The target is tail protein X from Fusobacterium: MKNELDTKVNVYITENGDTWDKVSYKVYGHGRMAAMLFHENPDFSSVVIFEDGVMLICPEEKRERSKELPEWIS

The starting antibody Fv, numbered sequentially along its heavy chain (HC) and light chain (LC), is: VH: QVQLVQSGAEVKKPGASVKVSCRASGYTFTYYAISWVRQAPGQGLEWMGWIQPKSGNTDYSQKLQGRVTMTTDTSTNTVYMELRTLQSDDTAVYYCARDIAYIGGGYSYQLFSVWGQGTTVTVSS VL: DVVMTQSPLSLPVTLGQPASISCRSSQSLLDSFGIYLLNWFQQGPGQSPRRLIYKASVRSSGVPDRFSGSGSGTDFTLKISRVEAEDVGVYYCMQGFQSRATFGGGTKVEIK

Structure prediction before any mutation:
């Protein structure tokens, strides 16, 4: 039926000193999306502390369990 | 420290080409796009184009499309900008600037966080 | 292309006094993700530009807090709360929308 989930994505451009947890707080209001952010942005998987100017894809937080989906990597 | 160091000044005749280098250090070269911006004497800043070093993706200003080529050498962390068929109004200082870190395709935002020292190119008959 | 209009073109200031530079874009710089794609650069005499502000209001690392950016939609302002001698130069706003950056015409700040 649908090729993609009913999920919006957002974009965040990092500020100096951001971490994965801090971005989760800034974008979602809590730290629980840090692992998802990390997995959605594999090109930056070695980053611990961001410089400013990194564009991160921020998936919409899902309310229910969805079957998911294909992996693809940059 | 993040640095962009450019090649030295060039004097060219009309119709020639110039190739300016920009060597990056102090950060992960393949994470960030590099933009080129030029400034004619006494004038403002004009964006020329960008290149993402890992993917090789480029976009060029419409004014310069067809005359400009940007390439990279990831073994030396260097970006090159070549401008062909030079005319006198191409006389300018040419800057490279570190842009957004994004490797995926599609969207790009221009941030220009760090600039090179500039390369003066003079085109005169 | 997005047209960026700065005012004033020339801004003579007295040391220690505030300065304010205006930048207006021909279309909104708020993207679909809620990011303002407006940047401010400073170019001292004989120097390359350096970025002062990005995302309309976020200071770059190492930029003194006497510099601040504000604005929304199409209207943006750079303020220097107390001008110092090292602040002389030309200031440019820039939009970074859809990867095709355009700059304002510049505002020359000089000490009178």
């Amino acid at each position: 039926m649908k090729n993609e989930l009913d999920t919006k994505v957002n974009v965040y451009i990092t500020e100096n000193g951001d971490t994965w947890d801090k971005v989760s707080y800034k974008v979602y209001g809590h730290g629980r999306m840090a692992a998802m952010l990390f997995h959605e942005n594999p090109d930056f998987s070695s980053v611990v502390i961001f410089e400013d100017g990194v564009m991160l894809i921020c998936p919409e937080e899902k309310r229910e369990r969805s079957k998911e989906l294909p992996e693809w990597i940059s | 420290q993040v640095q962009l160091v450019q090649s030295g000044a060039e004097v060219k005749k009309p119709g020639a080409s110039v190739k300016v280098s920009c060597r990056a250090s102090g950060y992960t070269f393949t994470y960030y796009a590099i933009s080129w911006v030029r400034q004619a004497p006494g004038q403002g800043l004009e964006w020329m184009g960008w290149i993402q070093p890992k993917s090789g993706n480029t976009d060029y200003s419409q004014k310069l499309q067809g005359r400009v080529t940007m390439t990279t050498d990831t073994s030396t962390n260097t970006v090159y900008m070549e401008l062909r068929t030079l005319q006198s109004d191409d006389t300018a200082v040419y800057y490279c600037a570190r842009d957004i870190a994004y490797i995926g395709g599609g969207y790009s935002y221009q941030l220009f966080s760090v600039w090179g020292q500039g390369t003066t190119v003079t085109v005169s008959s | 292309d997005v047209v960026m209009t700065q005012s004033p073109l020339s801004l003579p200031v007295t040391l220690g006094q505030p300065a304010s530079i205006s930048c207006r874009s021909s279309q909104s710089l708020l993207d679909s993700f809620g990011i303002y794609l407006l940047n401010w650069f400073q170019q001292g005499p004989g120097q390359s530009p350096r970025r002062l502000i990005y995302k309309a209001s976020v200071r770059s690392s190492g930029v003194p807090d006497r510099f601040s950016g504000s604005g929304s939609g199409t209207d943006f302002t750079l303020k220097i709360s107390r001008v110092e001698a090292e602040d002389v130069g030309v200031y440019y706003c820039m939009q970074g929308f859809q990867s095709r950056a355009t700059f304002g015409g510049g505002t020359k700040v000089e000490i009178k």

All structures and binding effects here are computed, not measured.

## Step 1: HC Gly104, LC Val58

We begin with HC G104S + LC V58N. Gly104 has no steady partner, while Val58 rests against target Glu15. On a quick pass, the pair seems to hurt predicted binding badly. The model cannot place the variant reliably, so no contacts explain why. The start remains our working design.

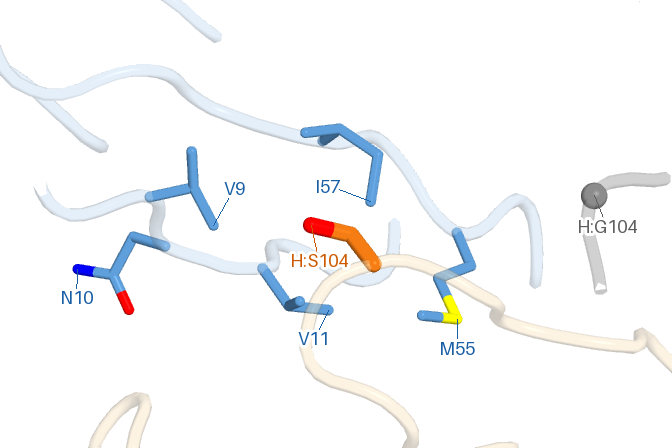
HC G104S overlaid on the earlier pose near target Val11 and Met55, with old side chain gray, new orange and target blue. Throughout, dashed lines are the polar contacts of just the one model drawn; the text counts only contacts that most of the models share.

## Step 2: HC Ile100, LC Val58

Next comes HC I100V + LC V58N. Ile100 lies against target Ile13 and Met55, and Val58 against Glu15. The variant is predicted to bind far less strongly than the working design, with no dependable pose. Both steps so far share V58N, which makes it a suspect, although nothing isolates it.

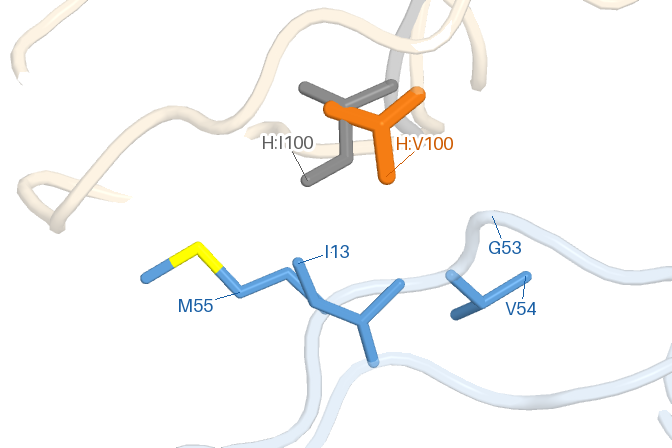
HC I100V overlaid on the earlier pose near target Ile13 and Met55.

## Step 3: Two tyrosines and HC Ile100

Take HC Y32F + HC I100R + LC Y54N. Tyr32 grazes target Glu51 through Val54, Ile100 meets target Ile13 and Met55, and Tyr54 meets target Glu15 and Asp52. Grafting these edits on greatly loosens the predicted grip. No clear pose emerges; arginine's charge may suit that hydrophobic patch poorly.

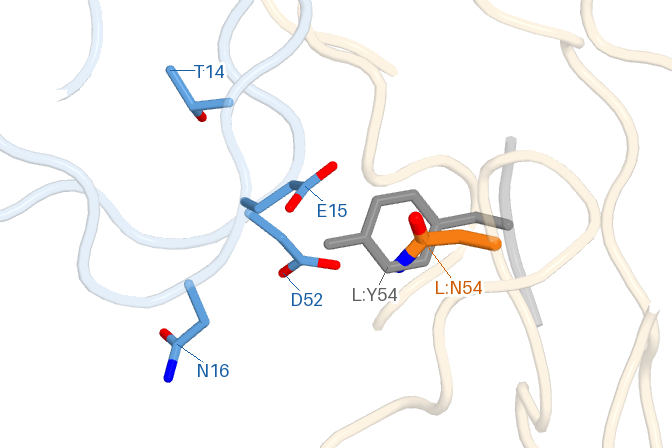
LC Y54N overlaid on the earlier pose near target Glu15 and Asp52.

## Step 4: Two tyrosines and LC Lys55

HC Y32V + LC Y54S + LC K55N changes the same tyrosines, plus a lysine that salt-bridges target Glu15 and hydrogen-bonds to the Ile13 backbone. This seems to hurt predicted binding severely. The placement is uncertain, but asparagine, short and neutral, cannot supply that salt bridge.

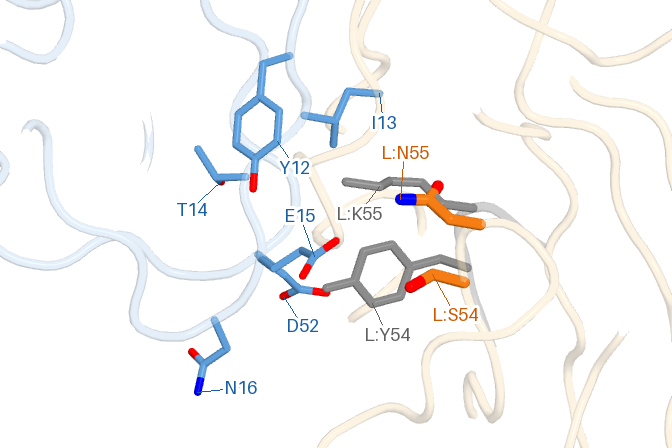
LC K55N + LC Y54S overlaid on the earlier pose near target Ile13, Glu15 and Asp52.

## Step 5: HC Tyr109, LC Tyr54

Now consider HC Y109I + LC Y54H. Tyr109 covers target Ile13 and Met55; Tyr54 leans on target Glu15 and Asp52. The variant is expected to bind far less strongly. Without a trustworthy pose, we can only guess that isoleucine covers the patch less well than a ring.

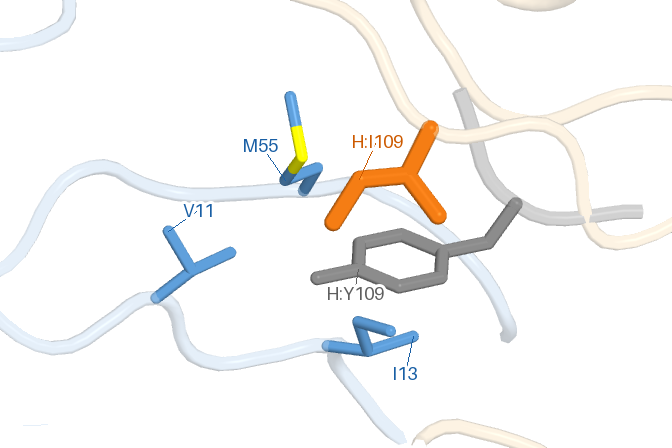
HC Y109I near target Val11, Ile13 and Met55.

## Step 6: Within CDR-H3

In HC I103H + HC Y107M, the old residues contact target Asp43 and Met55, respectively. These edits greatly loosen the modelled grip. His103 only brushes Asp43, Met107 has no steady partner, and the pose shifts, separating HC Leu111 from target Gly53 and LC Tyr54 from target Glu15. One or both original side chains probably help seat the loop.

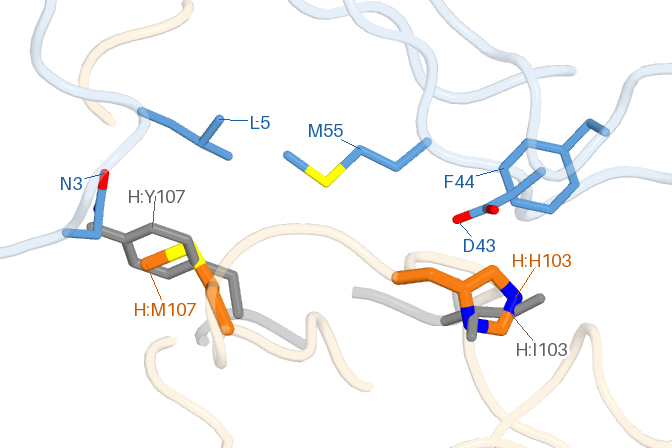
HC Y107M + HC I103H near target Asp43, Phe44 and Met55.

## Step 7: CDR-H3 and CDR-L1

HC G106D + LC D31L + LC S32N changes residues with no steady target contact. The combination seems to help predicted binding, and becomes our working design.

LC Leu31 now sits against target Val11, while LC Asn32 hydrogen-bonds to target Asn10 and the Val11 backbone. HC Asp106 stays unengaged. LC Phe33 gains target Val27 and Cys58, LC Ile35 trades target Val11 and Ile13 for Tyr12, and HC Tyr109 leaves target Ile13. The gain plausibly comes from CDR-L1 matching both the greasy side chain and the polar backbone of Val11, though no edit is tested alone.

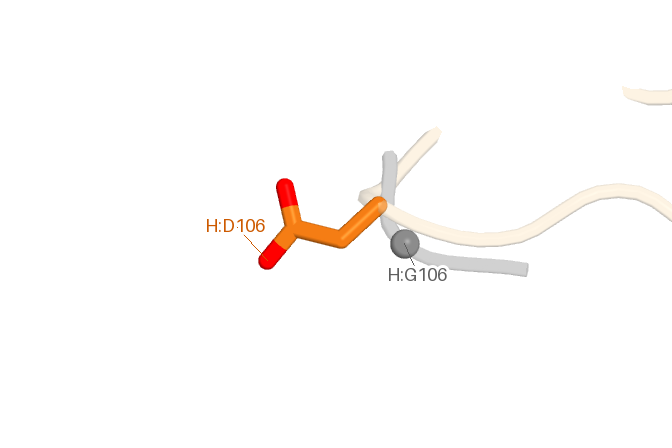
HC G106D, with no target residue close enough to draw.

## Step 8: Three aromatic positions

Next is HC Y32W + HC Y102P + LC F33N. Tyr32 skims target Glu51 through Val54, Tyr102 meets target Met55 and Ile57, and Phe33 spans target Asn10, Val11, Val27 and Cys58. The variant is computed to bind far less strongly.

Trp32 settles onto target Glu51, Gly53 and Val54, but Pro102 and Asn33 keep only glancing contacts, and LC Asn32 loses its bond to the target backbone. Proline may cost the most, removing an aromatic ring and constraining the loop.

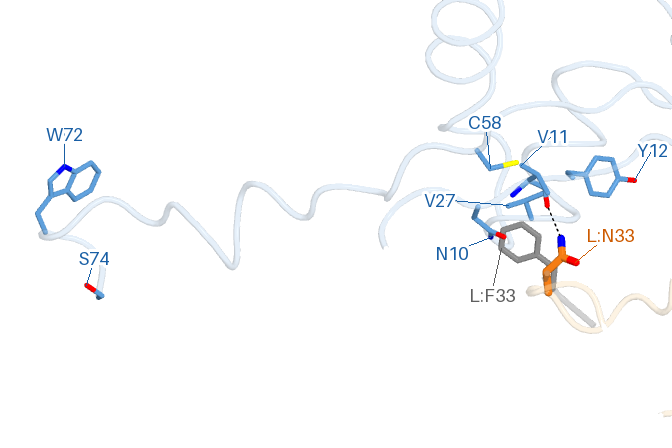
LC F33N near target Asn10, Val11, Val27 and Cys58.

## Step 9: HC Tyr107 with two other rings

HC Y32Q + HC Y107F + LC F33M revisits two of those positions and adds Tyr107, which touches target Met55. Grafting these on loosens the predicted grip. Gln32 grazes target Glu51, Phe107 reaches target Glu4 and Met55, and Met33 keeps only target Val27. HC Tyr31 also loses its hydrogen bond to target Ser46, so scattered losses may add up.

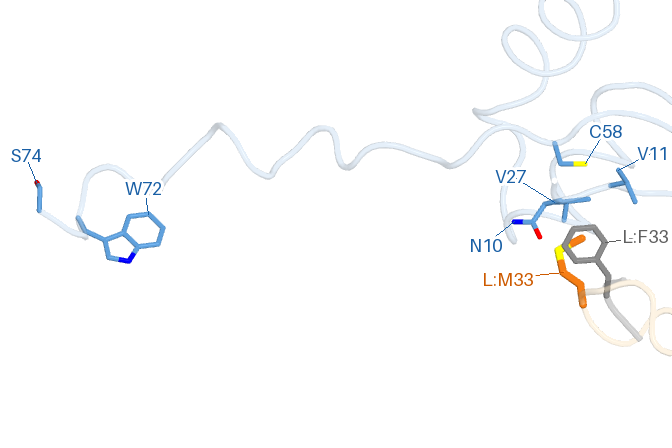
LC F33M near target Asn10, Val11 and Val27.

## Step 10: Along CDR-H3

Consider HC R98D + HC Y102P + HC Y109D. Arg98 salt-bridges target Glu51, and both tyrosines contact target Met55. This seems to hurt predicted binding greatly, leaving no reliable pose. Acids facing a glutamate and a hydrophobic methionine are plausible mismatches, as is the proline.

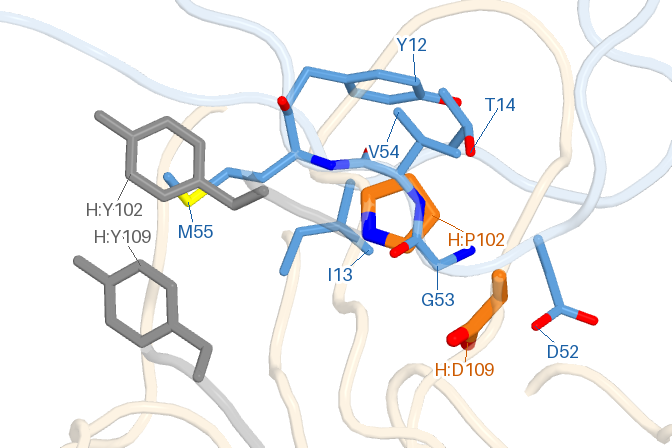
HC Y102P + HC Y109D overlaid on the earlier pose near target Ile13 and Met55.

## Step 11: Smaller side chains

In HC I100A + HC Y107G + LC N32S, both old HC residues touch target Met55, while Asn32 bonds to target Asn10 and Val11. The variant is predicted to bind far less strongly. Its placement is unresolved, but the trimming likely removes useful packing and hydrogen bonds.

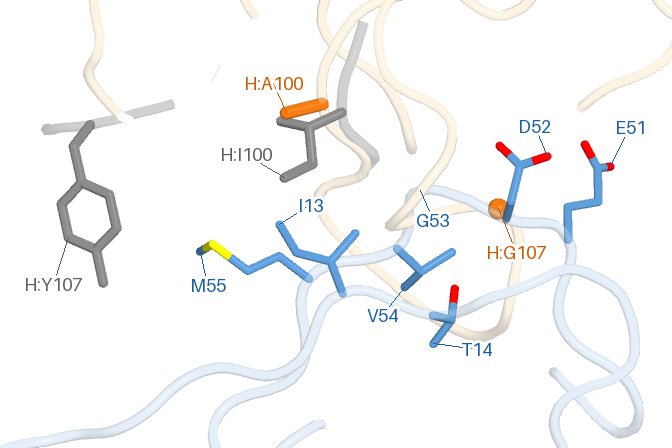
HC I100A + HC Y107G overlaid on the earlier pose near target Ile13 and Met55.

## Step 12: CDR-H3 and CDR-L3

With HC S108Y + LC R100P, neither old residue has a steady target partner. Grafting the pair on improves the predicted grip, and we carry both forward. The new residues make no steady contact either, but HC Tyr31 gains target Val47, and HC Tyr32 hydrogen-bonds to the backbone of target Asp52. The effect may be indirect, through loop shape.

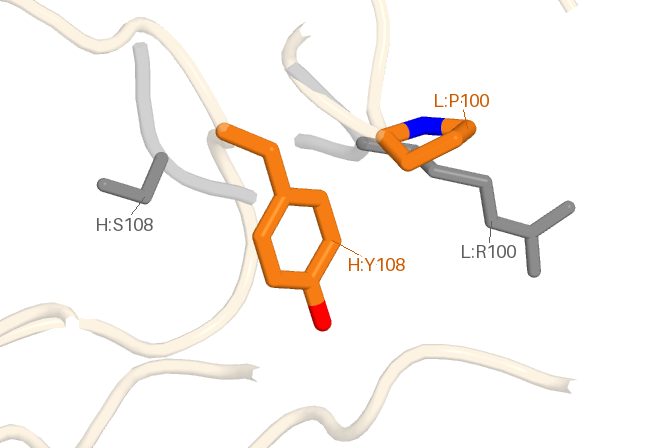
HC S108Y + LC R100P, with no target residue close enough to draw.

## Step 13: Rings on both chains

Now try HC Y32F + LC F33L + LC Y54H. Tyr32 holds that new bond, Phe33 lies across target Val11 and its surroundings, and Tyr54 meets target Glu15 and Asp52. The set seems binding-neutral in the prediction, so we do not keep it.

Phe32 rests on target Glu51, Leu33 disengages, and His54 hydrogen-bonds to target Glu15. Gains may offset losses, or Phe33 may matter less than its contacts suggest.

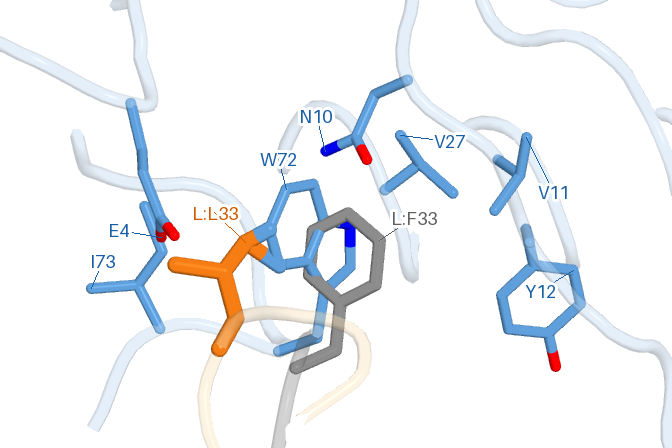
LC F33L near target Asn10, Val11 and Val27.

## Step 14: Larger side chains

Take HC A101W + HC Y109W + LC V58Y. Ala101 nestles against target Phe44 and Val54, pairing backbones with Gly53 and Met55. Tyr109 touches target Met55, and Val58 target Glu15. The variant is expected to bind far less strongly. No convincing pose appears; tryptophan may not fit where the backbones run so close.

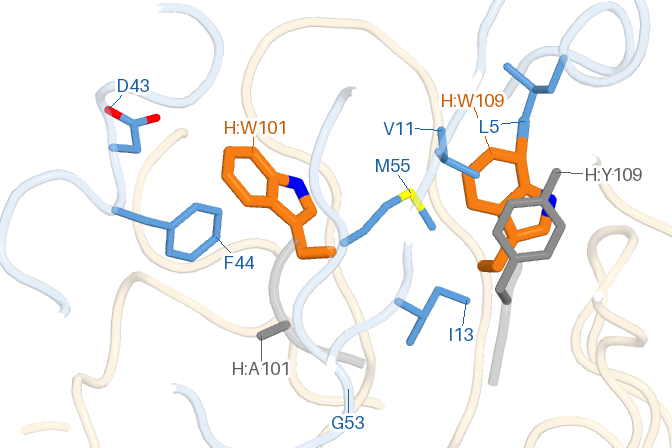
HC Y109W + HC A101W near target Phe44, Gly53 and Met55.

## Step 15: HC Gly26 and Ser113

In HC G26D + HC S113R, Gly26 has no steady partner and Ser113 brushes target Asp52. The pair loosens the modelled grip. Arg113 salt-bridges target Glu51 and Asp52, Asp26 stays unengaged, and HC Tyr32 loses its bond to the target backbone. The contacts do not clearly explain the result; perhaps the bridges fail to repay the cost of shedding water.

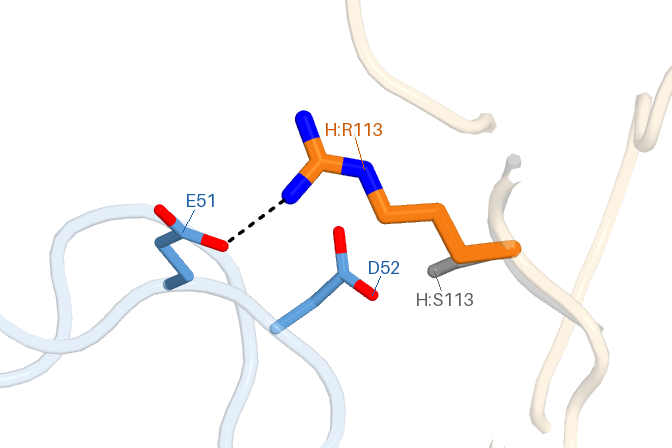
HC S113R near target Glu51 and Asp52.

## Step 16: HC Tyr102 and Leu111

In HC Y102L + HC L111A, Tyr102 covers target Met55 and Ile57, and Leu111 meets target Gly53. This seems to hurt predicted binding badly. Leu102 merely skims target Phe44, Ala111 loses contact, and LC Asn32 drops its hydrogen bonds. Smaller side chains probably leave the target strand poorly covered.

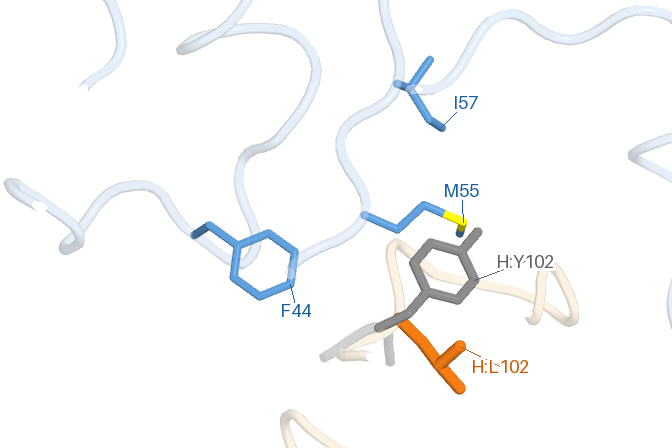
HC Y102L near target Phe44, Met55 and Ile57.

## What this target wants

The best design comes from step 12 and is predicted to bind far better than the start. It carries HC G106D + HC S108Y + LC D31L + LC S32N + LC R100P: VH: QVQLVQSGAEVKKPGASVKVSCRASGYTFTYYAISWVRQAPGQGLEWMGWIQPKSGNTDYSQKLQGRVTMTTDTSTNTVYMELRTLQSDDTAVYYCARDIAYIGGDYYYQLFSVWGQGTTVTVSS VL: DVVMTQSPLSLPVTLGQPASISCRSSQSLLLNFGIYLLNWFQQGPGQSPRRLIYKASVRSSGVPDRFSGSGSGTDFTLKISRVEAEDVGVYYCMQGFQSPATFGGGTKVEIK

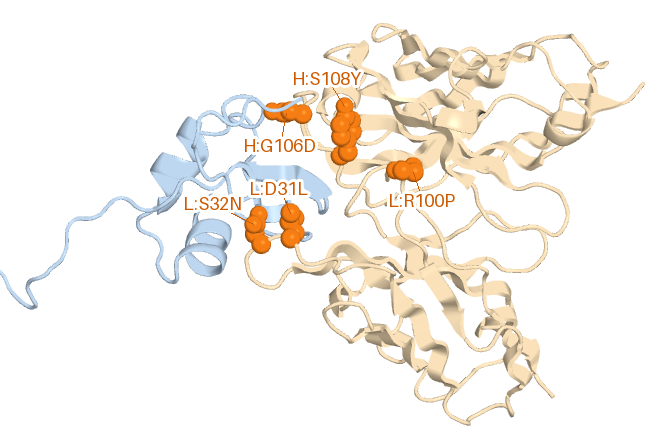
The final complex, target pale blue and binder pale orange, with side chains that differ from the start as orange spheres.

The predictions favor a small HC Ala101 pairing backbones with target Gly53 and Met55. Around it, hydrophobic and aromatic HC Ile100, Tyr102, Tyr107 and Tyr109 cover target Ile13, Met55 and Ile57, supported by HC Ile103 and Leu111. Positive HC Arg98, LC Arg51 and LC Lys55 meet target Glu51, Asp52 and Glu15, respectively. Near target Asn10 and Val11, the favored pairing is a hydrophobic LC Leu31 and a hydrogen-bonding LC Asn32.

Because the edits come in groups, advice on single positions remains inference. Still, the predictions argue against shrinking or charging the hydrophobic CDR-H3 contacts, crowding HC Ala101, putting asparagine or tyrosine in place of LC Val58, and assuming that extra salt bridges will help.